Antibody Fv designs against a Bacteroides mobilization protein

Target, the Bacteroides mobilization protein (residues unprefixed): MIVEGVTFNEERVRNMKKRDFINTHKNVFFLDRPPEEREKTLSSIYDDIASSGAARQKKDDCIL

Starting Fv (heavy chain H: and light chain L:, each numbered sequentially): VH: QVQLVQSGAEVKKPGASVKVSCKASGFILLYSLIHWVRQAPGQRLEWMGWILPEVETFIYDAKFQGRVTITRDTSASTAYMELSSLRSEDTAVYYCARLNYDTNELDVWGQGTLVTVSS VL: DIVMTQSPDSLAVSLGERATINCKSSQSILYVEKGKYLLAWYQQKPGQPPKLLIYWASDRFSGVPDRFSGSGSGTDFTLTISSLQAEDVAVYYCKQSLLPSTFGGGTKVEIK

Co-folded model of the target and the binder:
Amino acid sequence: MIVEGVTFNEERVRNMKKRDFINTHKNVFFLDRPPEEREKTLSSIYDDIASSGAARQKKDDCIL
Amino acid sequence: QVQLVQSGAEVKKPGASVKVSCKASGFILLYSLIHWVRQAPGQRLEWMGWILPEVETFIYDAKFQGRVTITRDTSASTAYMELSSLRSEDTAVYYCARLNYDTNELDVWGQGTLVTVSS
Amino acid sequence: DIVMTQSPDSLAVSLGERATINCKSSQSILYVEKGKYLLAWYQQKPGQPPKLLIYWASDRFSGVPDRFSGSGSGTDFTLTISSLQAEDVAVYYCKQSLLPSTFGGGTKVEIK
């Protein structure tokens, strides 16, 4: 997944707790934004990755 | 002692690829954000990209997008930078450097790797 | 990309005298949470990697002598060497640390 030029490894992100993902990334990205905005953006990225994994799993089950 | 030790100088022909290694000692590479920066002779420093090894989050400068690949082997405590489709203007010293999270700056640098691209 | 412009390109200063180097960013480099500018100064001697001197525009990195100081705000920044020593002969680079990070063109400091 690519957001604002940054490439995230979705499988590795899904294996993290959301809090750990945010804490790992908050001090290196979006430093020109207020901290609430940065964390909200990172939270949204995590949720998009997590939901795409759930949708992919559900689709595989439905195929067969 | 904290250090980054890079692979030796390389001579390449145009169109080839080069892969530079950057071995960490005295700290845990897995948890350290690694930048790659180059400097052509007599020119300014030029940021290429970075990797966060633990989660494989990475970014490349647009100038190198499609030609650069930054990777790591955490079991070997080593980061890598590979640059493909080399041209003479890619002749430079290539550095790896560690981000210091307390300063947001590069506090530990590798010794540099000269890559010479000539026919 | 944020363009970093240094001046002068070169500077000759007598031993013990003050050296002043300027750096300008093309746009804001504010670290909003900290209220600090993401502006660093690096020293590079021939055949060596750069060495961090100053971070957050004005904070001296560990082990850096007191004669090095950084100042500035907004988009205009200054590195000052209050009493130039022989070992300070080097090229000095400013760097902004938003992404993509960019360096200034460098300022060569020599003994007059």
């Amino acid at each position: 997944m690519i957001v604002e030029g940054v490439t995230f490894n979705e499988e590795r992100v899904r294996n993290m707790k959301k809090r750990d993902f945010i804490n790992t990334h908050k001090n290196v990205f979006f430093l020109d934004r207020p901290p609430e905005e940065r964390e909200k953006t990172l939270s949204s990225i995590y949720d998009d990755i997590a939901s795409s994994g759930a949708a992919r799993q559900k689709k595989d089950d439905c195929i067969l | 002692q904290v250090q980054l030790v890079q692979s030796g100088a390389e001579v390449k022909k145009p169109g080839a690829s080069v892969k530079v290694s950057c071995k960490a000692s005295g700290f845990i590479l897995l948890y350290s954000l690694i930048h790659w920066v180059r400097q052509a002779p007599g020119q300014r420093l030029e940021w290429m990209g970075w990797i966060l090894p633990e989660v494989e989050t990475f970014i490349y400068d647009a100038k190198f997008q499609g030609r650069v690949t930054i990777t790591r082997d955490t079991s070997a405590s080593t980061a890598y930078m590979e640059l493909s489709s080399l041209r003479s203007e890619d002749t430079a010293v290539y550095y790896c450097a560690r981000l210091n999270y307390d300063t947001n700056e590069l506090d530990v640098w590798g010794q540099g790797t000269l890559v010479t691209v000539s026919s | 990309d944020i363009v970093m412009t240094q001046s002068p390109d070169s500077l000759a200063v007598s031993l013990g005298e003050r050296a002043t180097i300027n750096c300008k960013s093309s746009q804001s480099i504010l670290y909003v949470e900290k209220g600090k500018y993401l502006l660093a100064w690096y020293q590079q001697k021939p055949g060596q990697p750069p060495k961090l001197l100053i971070y957050w525009a004005s904070d001296r990195f560990s082990g850096v002598p007191d004669r090095f100081s950084g100042s500035g705000s907004g988009t205009d920044f200054t590195l000052t060497i209050s009493s130039l020593q022989a070992e300070d002969v080097a090229v000095y680079y400013c760097k902004q640390s938003l992404l993509p990070s960019t360096f200034g063109g460098g300022t060569k400091v020599e003994i007059k």

Everything said here about structure and binding comes from computed predictions, not measurements.

Design 1. The L:Glu33Ile, L:Leu98Ile variant's predicted grip on the target is far looser than that of the starting Fv, which remains the baseline. In the baseline, L:Glu33 of CDR-L1 lies against Pro35 and forms a salt bridge with Arg38, while L:Leu98 of CDR-L3 rests on Leu31 and Asp32. The variant cannot be placed reliably, so its contacts are unknown. Isoleucine cannot pair with arginine's charge, a plausible cost, but either change could be responsible.

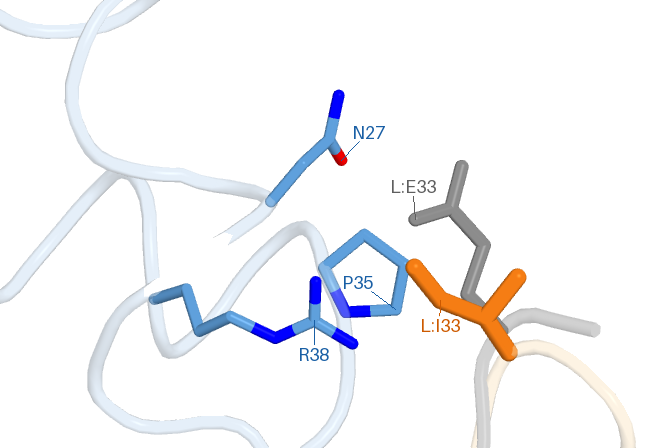
L:Glu33Ile near Asn27, Pro35 and Arg38, with the old side chain gray, the new one orange and target residues blue. Here and below, any dashes link polar atoms that lie close in one sampled model; the description keeps to bonds found in a majority of the models.

Design 2. If H:Tyr101Asp and L:Leu38Ile are engineered into this binder, the target is predicted to find it a looser partner. H:Tyr101 in CDR-H3 gives up its contact with Val28, and L:Leu38 in CDR-L1 its contact with Leu31. Neither replacement holds the target steadily, and H:Leu33 also leaves Val28. Aspartate is short and charged, and isoleucine branches nearer the backbone than leucine, so both probably cover these nonpolar residues poorly. The baseline stands.

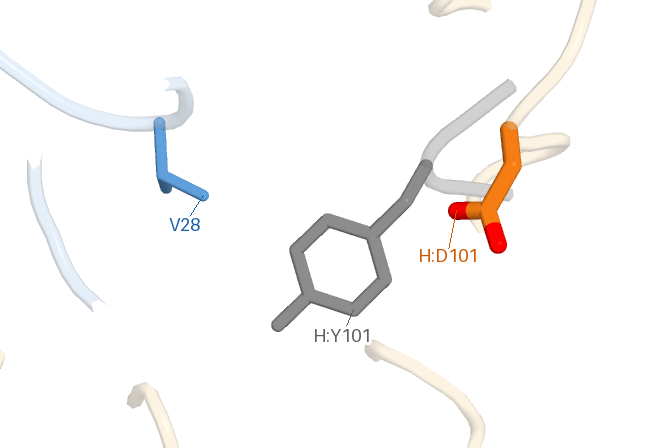
H:Tyr101Asp beside the target's Val28.

Design 3. With H:Leu33Glu and L:Leu30Ser, the binder appears in the model to bind much less tightly, and both changes are dropped. H:Leu33 in CDR-H1 sits against Val28, which the glutamate only grazes. L:Leu30 and its replacement are equally marginal to Leu31 and Asp32. Elsewhere, H:Glu56 loses packing against Asn9, and H:Ile59 trades Gly5 for Phe29. A carboxylate beside a valine may be costly, though the serine's share is unknown.

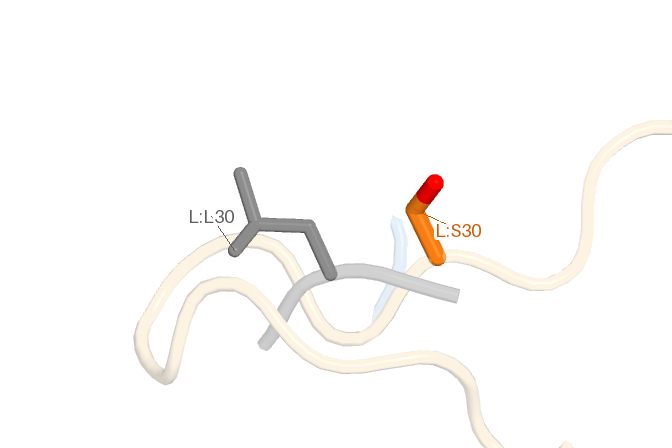
L:Leu30Ser, with no target residue near enough to be drawn.

Design 4. L:Leu30Phe and L:Tyr31Asp on the binder: predicted binding far down against the baseline, which stays. Of these CDR-L1 neighbors, L:Leu30 only brushes the target, whereas L:Tyr31 lies against Leu31. No trustworthy bound arrangement emerges for the variant. Losing the ring over Leu31 is one possible cause, and added bulk next door is another.

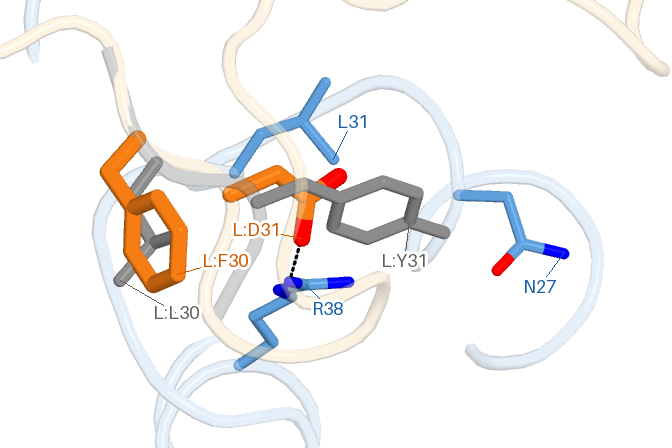
L:Tyr31Asp and L:Leu30Phe with Asn27, Leu31 and Arg38.

Design 5. Given H:Leu52Trp and L:Val32Glu, the model expects greatly diminished binding. The tryptophan in CDR-H2 still meets Thr24, as the leucine does. The glutamate retains L:Val32's backbone hydrogen bond to Leu31 and its contacts with Arg33 and Pro34, but loses Asp32. The binder shifts on the target, breaking the hydrogen bond from H:Glu56 to Asn9. Repulsion from Asp32 or the tryptophan's bulk could drive this. Neither change is kept.

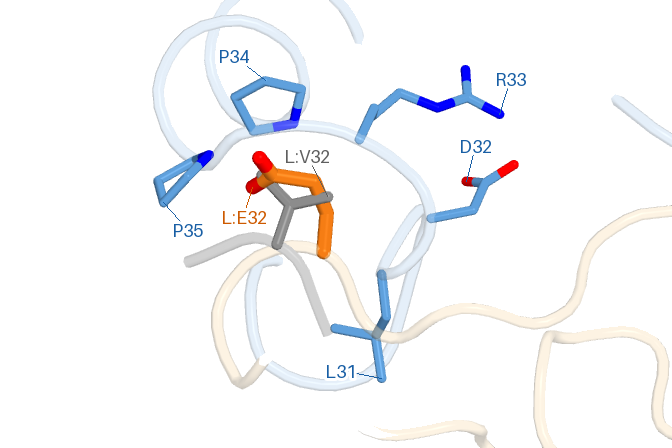
L:Val32Glu alongside the target stretch from Leu31 to Pro35.

Design 6. The H:Thr57Tyr, H:Tyr101Trp variant's computed grip is looser than the baseline's, and it is set aside. H:Thr57 in CDR-H2 nestles among Phe8, His25 and Phe29, hydrogen bonding to His25. Tyrosine keeps a bond to His25 but leaves both phenylalanines for Arg12, Val13, Met16 and Thr24. H:Trp101 only skims Val28. The binder moves, and H:Trp50 loses Phe29. The larger side chains seem to displace a good fit, even though the tyrosine reaches new residues.

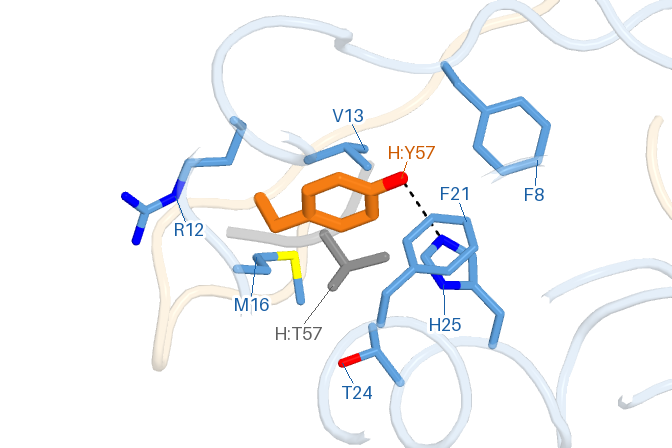
H:Thr57Tyr near Phe8, Arg12, Val13, Met16, Phe21, Thr24 and His25, with the old binder overlaid on the new pose.

Design 7. If H:Glu54Gly and L:Tyr31Phe are introduced, the target is expected to find the binder a looser partner. The phenylalanine preserves the tyrosine's contact with Leu31. H:Glu54 in CDR-H2 lies at the fringe of Arg12 and Thr24, and glycine makes no lasting contact. Nearby H:Glu56 loses packing against Asn9 and Arg12. Glycine may loosen that loop, although the missing tyrosine hydroxyl could also matter. The baseline is unchanged.

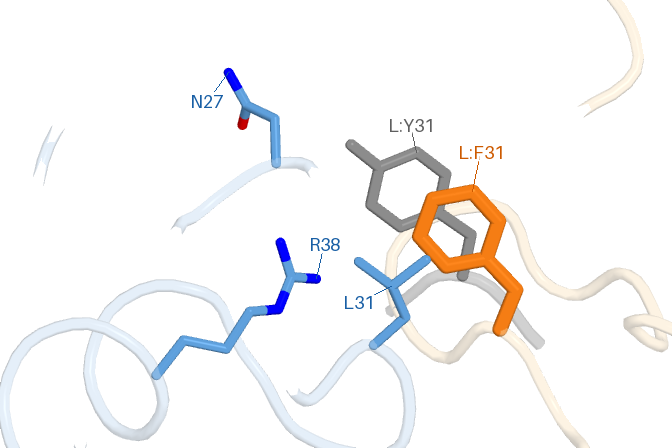
L:Tyr31Phe with Asn27, Leu31 and Arg38.

Design 8. With H:Tyr101Phe and L:Tyr37Asp, the binder is predicted to bind more tightly, and this design becomes the baseline. H:Phe101 rests on Val28 just as the tyrosine does, and L:37 in CDR-L1 has no persistent target contact as either residue. The contacts therefore do not explain the gain. A ring without a hydroxyl may suit valine better, consistent with aspartate and tryptophan both slipping off it, but the two changes cannot be credited separately.

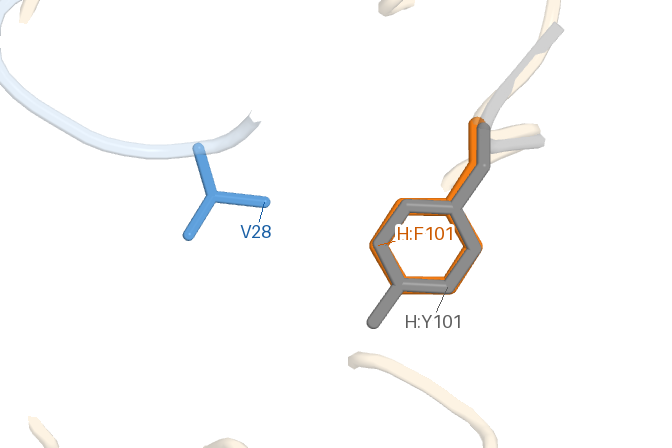
H:Tyr101Phe beside the target's Val28.

Design 9. H:Leu30Ala and L:Tyr31Asp on the binder: modelled binding down from the new baseline, which holds. H:30 in CDR-H1 makes no steady contact before or after. L:Asp31 abandons Leu31 and forms a salt bridge with Arg38, while H:Phe101 loses Val28. Arg38 already has a partner in L:Glu33, so a second acid may add too little to repay the lost nonpolar contacts.

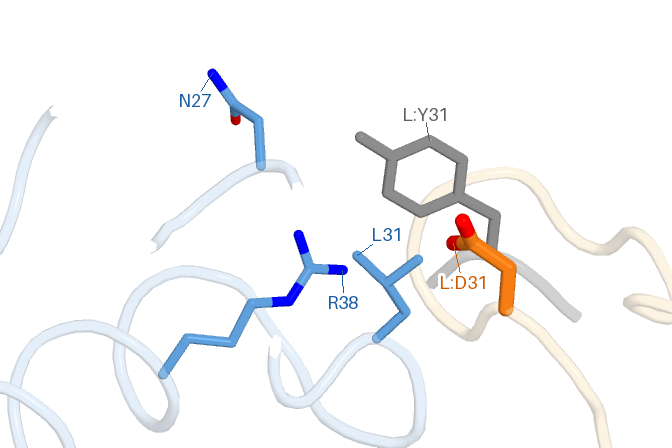
L:Tyr31Asp with Asn27, Leu31 and Arg38.

Design 10. Given H:Tyr31Asp and H:Leu99Glu, the model expects diminished binding, and neither is carried forward. H:31 in CDR-H1 does not engage the target in either form. H:Leu99 in CDR-H3 touches Val28 lightly, and glutamate loses even that. H:Ile59 again exchanges Gly5 for Phe29. These small differences explain little, though a negative charge near Val28 may be unfavorable.

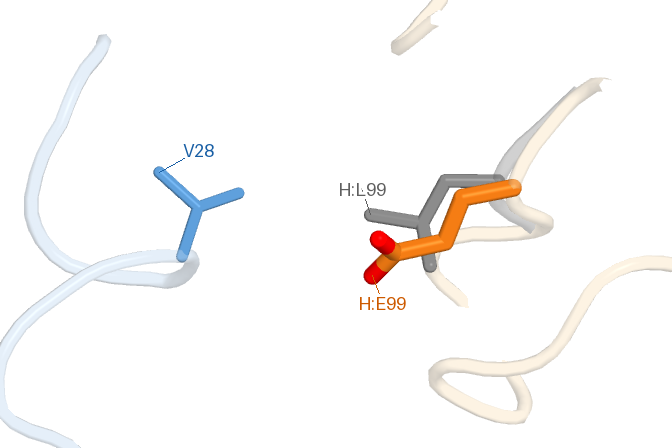
H:Leu99Glu near the target's Val28.

Design 11. The H:Glu56Ala, L:Leu38Arg variant's predicted grip is far looser than before, so the baseline stays. H:Glu56 in CDR-H2 hydrogen bonds to Asn9 and forms a salt bridge with Arg12, and alanine's methyl group can do neither. Arginine at L:38 puts a charge where leucine meets Leu31. The model finds no dependable placement for this variant, and damage at either site is plausible.

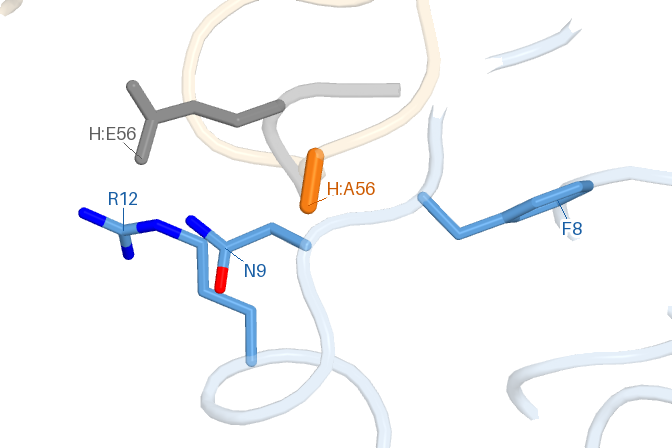
H:Glu56Ala with Phe8, Asn9 and Arg12, the variant overlaid on the earlier design's pose.

Design 12. If H:Val55Ile and L:Leu30Phe are built in, the target is predicted to find the binder a much looser partner. H:Ile55 in CDR-H2 keeps the valine's contact with Met16 and adds His25. L:Phe30 remains as peripheral to Leu31 and Asp32 as the leucine. The contacts do not account for the drop. Designs 3 and 4 also replace L:Leu30 and fare badly, hinting that it supports the shape of CDR-L1. The baseline is retained.

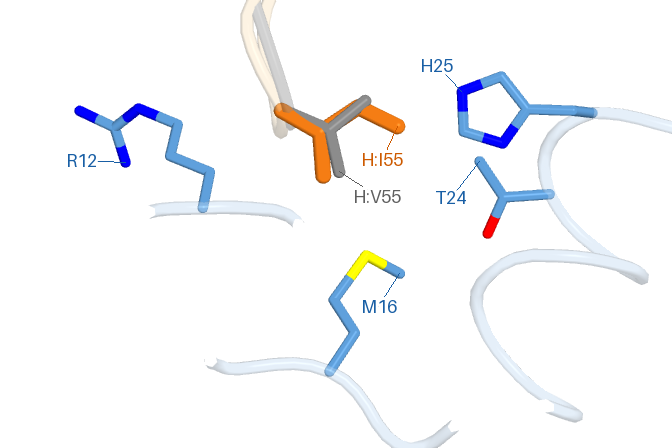
H:Val55Ile among Arg12, Met16, Thr24 and His25.

Design 13. With H:Trp50Ile and H:Leu52Asn, the binder appears in the prediction to bind far less tightly, and both are discarded. In the baseline CDR-H2, H:Trp50 spans Val28 and Phe29, and H:Leu52 lies against Thr24 and His25. Isoleucine just reaches Val28, and asparagine just reaches Thr24. H:Ile59 gains Phe29, and both H:Leu99 and L:Leu99 gain Val28, but these contacts apparently cannot replace the broad indole ring and its neighboring leucine.

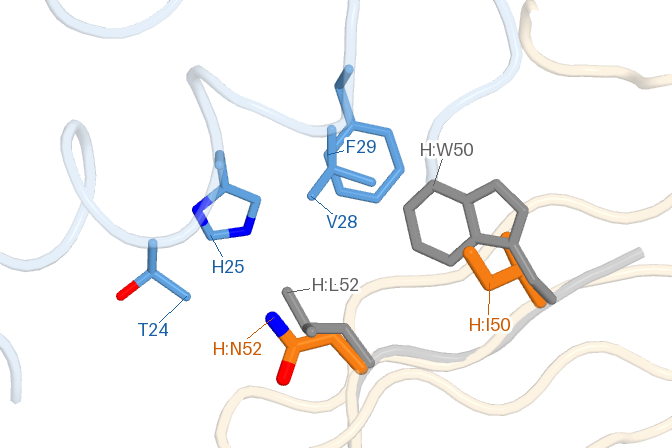
H:Trp50Ile and H:Leu52Asn with Thr24, His25, Val28 and Phe29.

Design 14. H:Leu99His and L:Pro100Thr on the binder: predicted binding up, making this the baseline. The histidine gives up the leucine's slight touch on Val28, and L:100 in CDR-L3 has no stable contact either way. Next door, L:Leu99 gains Val6, while H:Leu33 loses Val28. Removing proline's backbone constraint may let CDR-L3 settle against the target strand, but the histidine could contribute too. Since glutamate at H:99 also loses Val28, that loss alone seems not to decide the outcome.

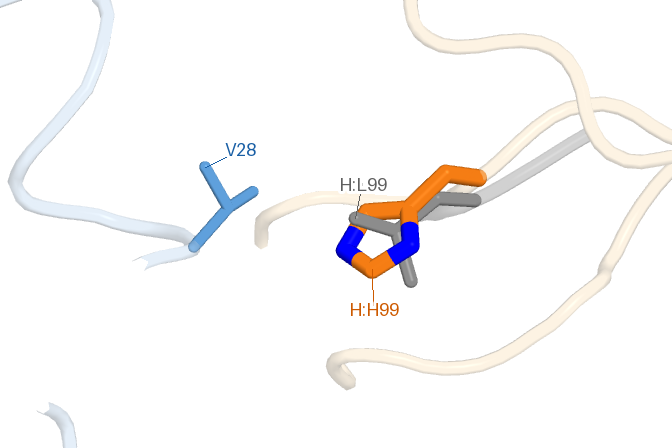
H:Leu99His near the target's Val28.

Design 15. Given H:Leu30Ala and L:Tyr31Asp, the pair from design 9, the model expects binding greatly diminished from the current baseline, which stays. H:30 again makes no steady contact, and L:Asp31 again trades Leu31 for a salt bridge with Arg38. The contacts do not show why the penalty is larger here.

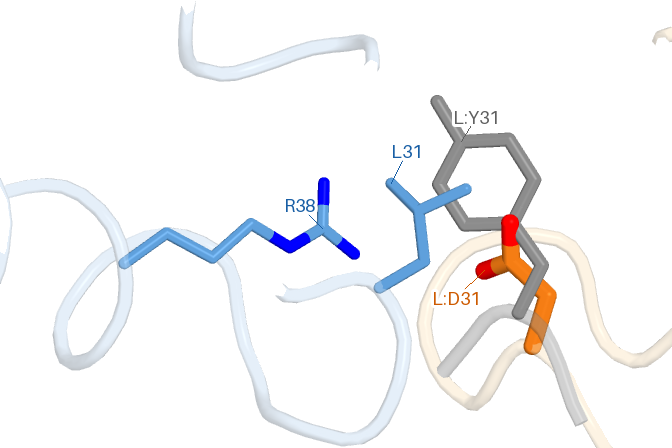
L:Tyr31Asp with Leu31 and Arg38.

Design 16. The H:Tyr31Asp, L:Tyr31Asp variant's modelled grip is looser than before, and it is not adopted. H:Asp31, like the tyrosine, has no settled contact, while L:Asp31 once more leaves Leu31 for Arg38. H:Leu33 regains Val28, but L:Leu99 loses Val6. L:Tyr31Asp never appears alone, yet its recurrence in weaker designs suggests that covering Leu31 matters more than the extra ion pair.

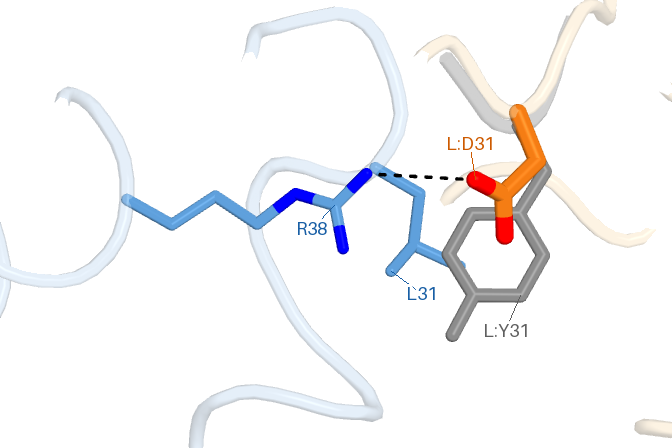
L:Tyr31Asp beside the target's Leu31 and Arg38.

Design 17. If H:Leu30Arg and H:Glu54Lys are engineered in, the target is expected to find the binder a looser partner. H:Arg30 makes no consistent contact, like the leucine before it. H:Lys54 loses the glutamate's faint contact with Thr24 but still grazes Arg12, now with a like charge. H:Glu56 loses packing against Asn9, as it does with glycine at H:54, and H:Ile59 loses Val6. Glutamate at H:54 may help position CDR-H2 beside Arg12. The baseline stands.

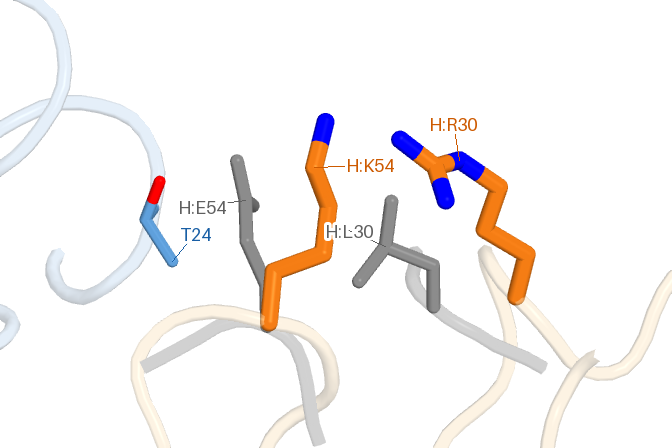
H:Glu54Lys and H:Leu30Arg, with the target's Thr24.

Design 14 is the best overall. It carries H:Tyr101Phe, L:Tyr37Asp, H:Leu99His and L:Pro100Thr, has a confidently modelled interface, and is predicted to bind far better than the starting Fv.

Final Fv: VH: QVQLVQSGAEVKKPGASVKVSCKASGFILLYSLIHWVRQAPGQRLEWMGWILPEVETFIYDAKFQGRVTITRDTSASTAYMELSSLRSEDTAVYYCARHNFDTNELDVWGQGTLVTVSS VL: DIVMTQSPDSLAVSLGERATINCKSSQSILYVEKGKDLLAWYQQKPGQPPKLLIYWASDRFSGVPDRFSGSGSGTDFTLTISSLQAEDVAVYYCKQSLLTSTFGGGTKVEIK

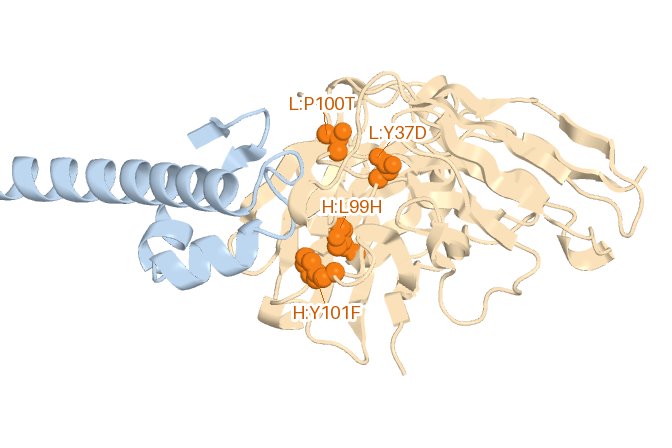
The whole final complex, with the target pale blue, the binder pale orange and side chains that differ from the start as orange spheres.

The predictions favor a binder that covers the target's Val28, Phe29 and Leu31 with well-fitted nonpolar side chains. Aromatic H:Trp50 spans Val28 and Phe29, H:Phe101 meets Asn27 and Val28, and L:Leu99 bridges Val6 and Phe29. L:Tyr31, L:Leu38 and L:Leu98 surround Leu31. In CDR-H2, compact residues appear to fit best: H:Val55 against Met16, Thr24 and His25, and H:Thr57 between Phe8 and Phe29, hydrogen bonded to His25.

The favored polar anchors are backbone hydrogen bonds, from H:Phe58 to Thr7 and from L:Val32 to Leu31, together with acids facing the target's arginines: H:Glu56 for Arg12 and Asn9, and L:Glu33 for Arg38.

The predictions disfavor removing those acids, placing charge against Val28 or Leu31, enlarging H:52 or H:57, and replacing L:Leu30 or H:Glu54. Because changes come in pairs, each single-position preference is an inference. What the models favor is keeping this contact core while making modest changes at its edge, where even residues with no steady target contact may influence the fit.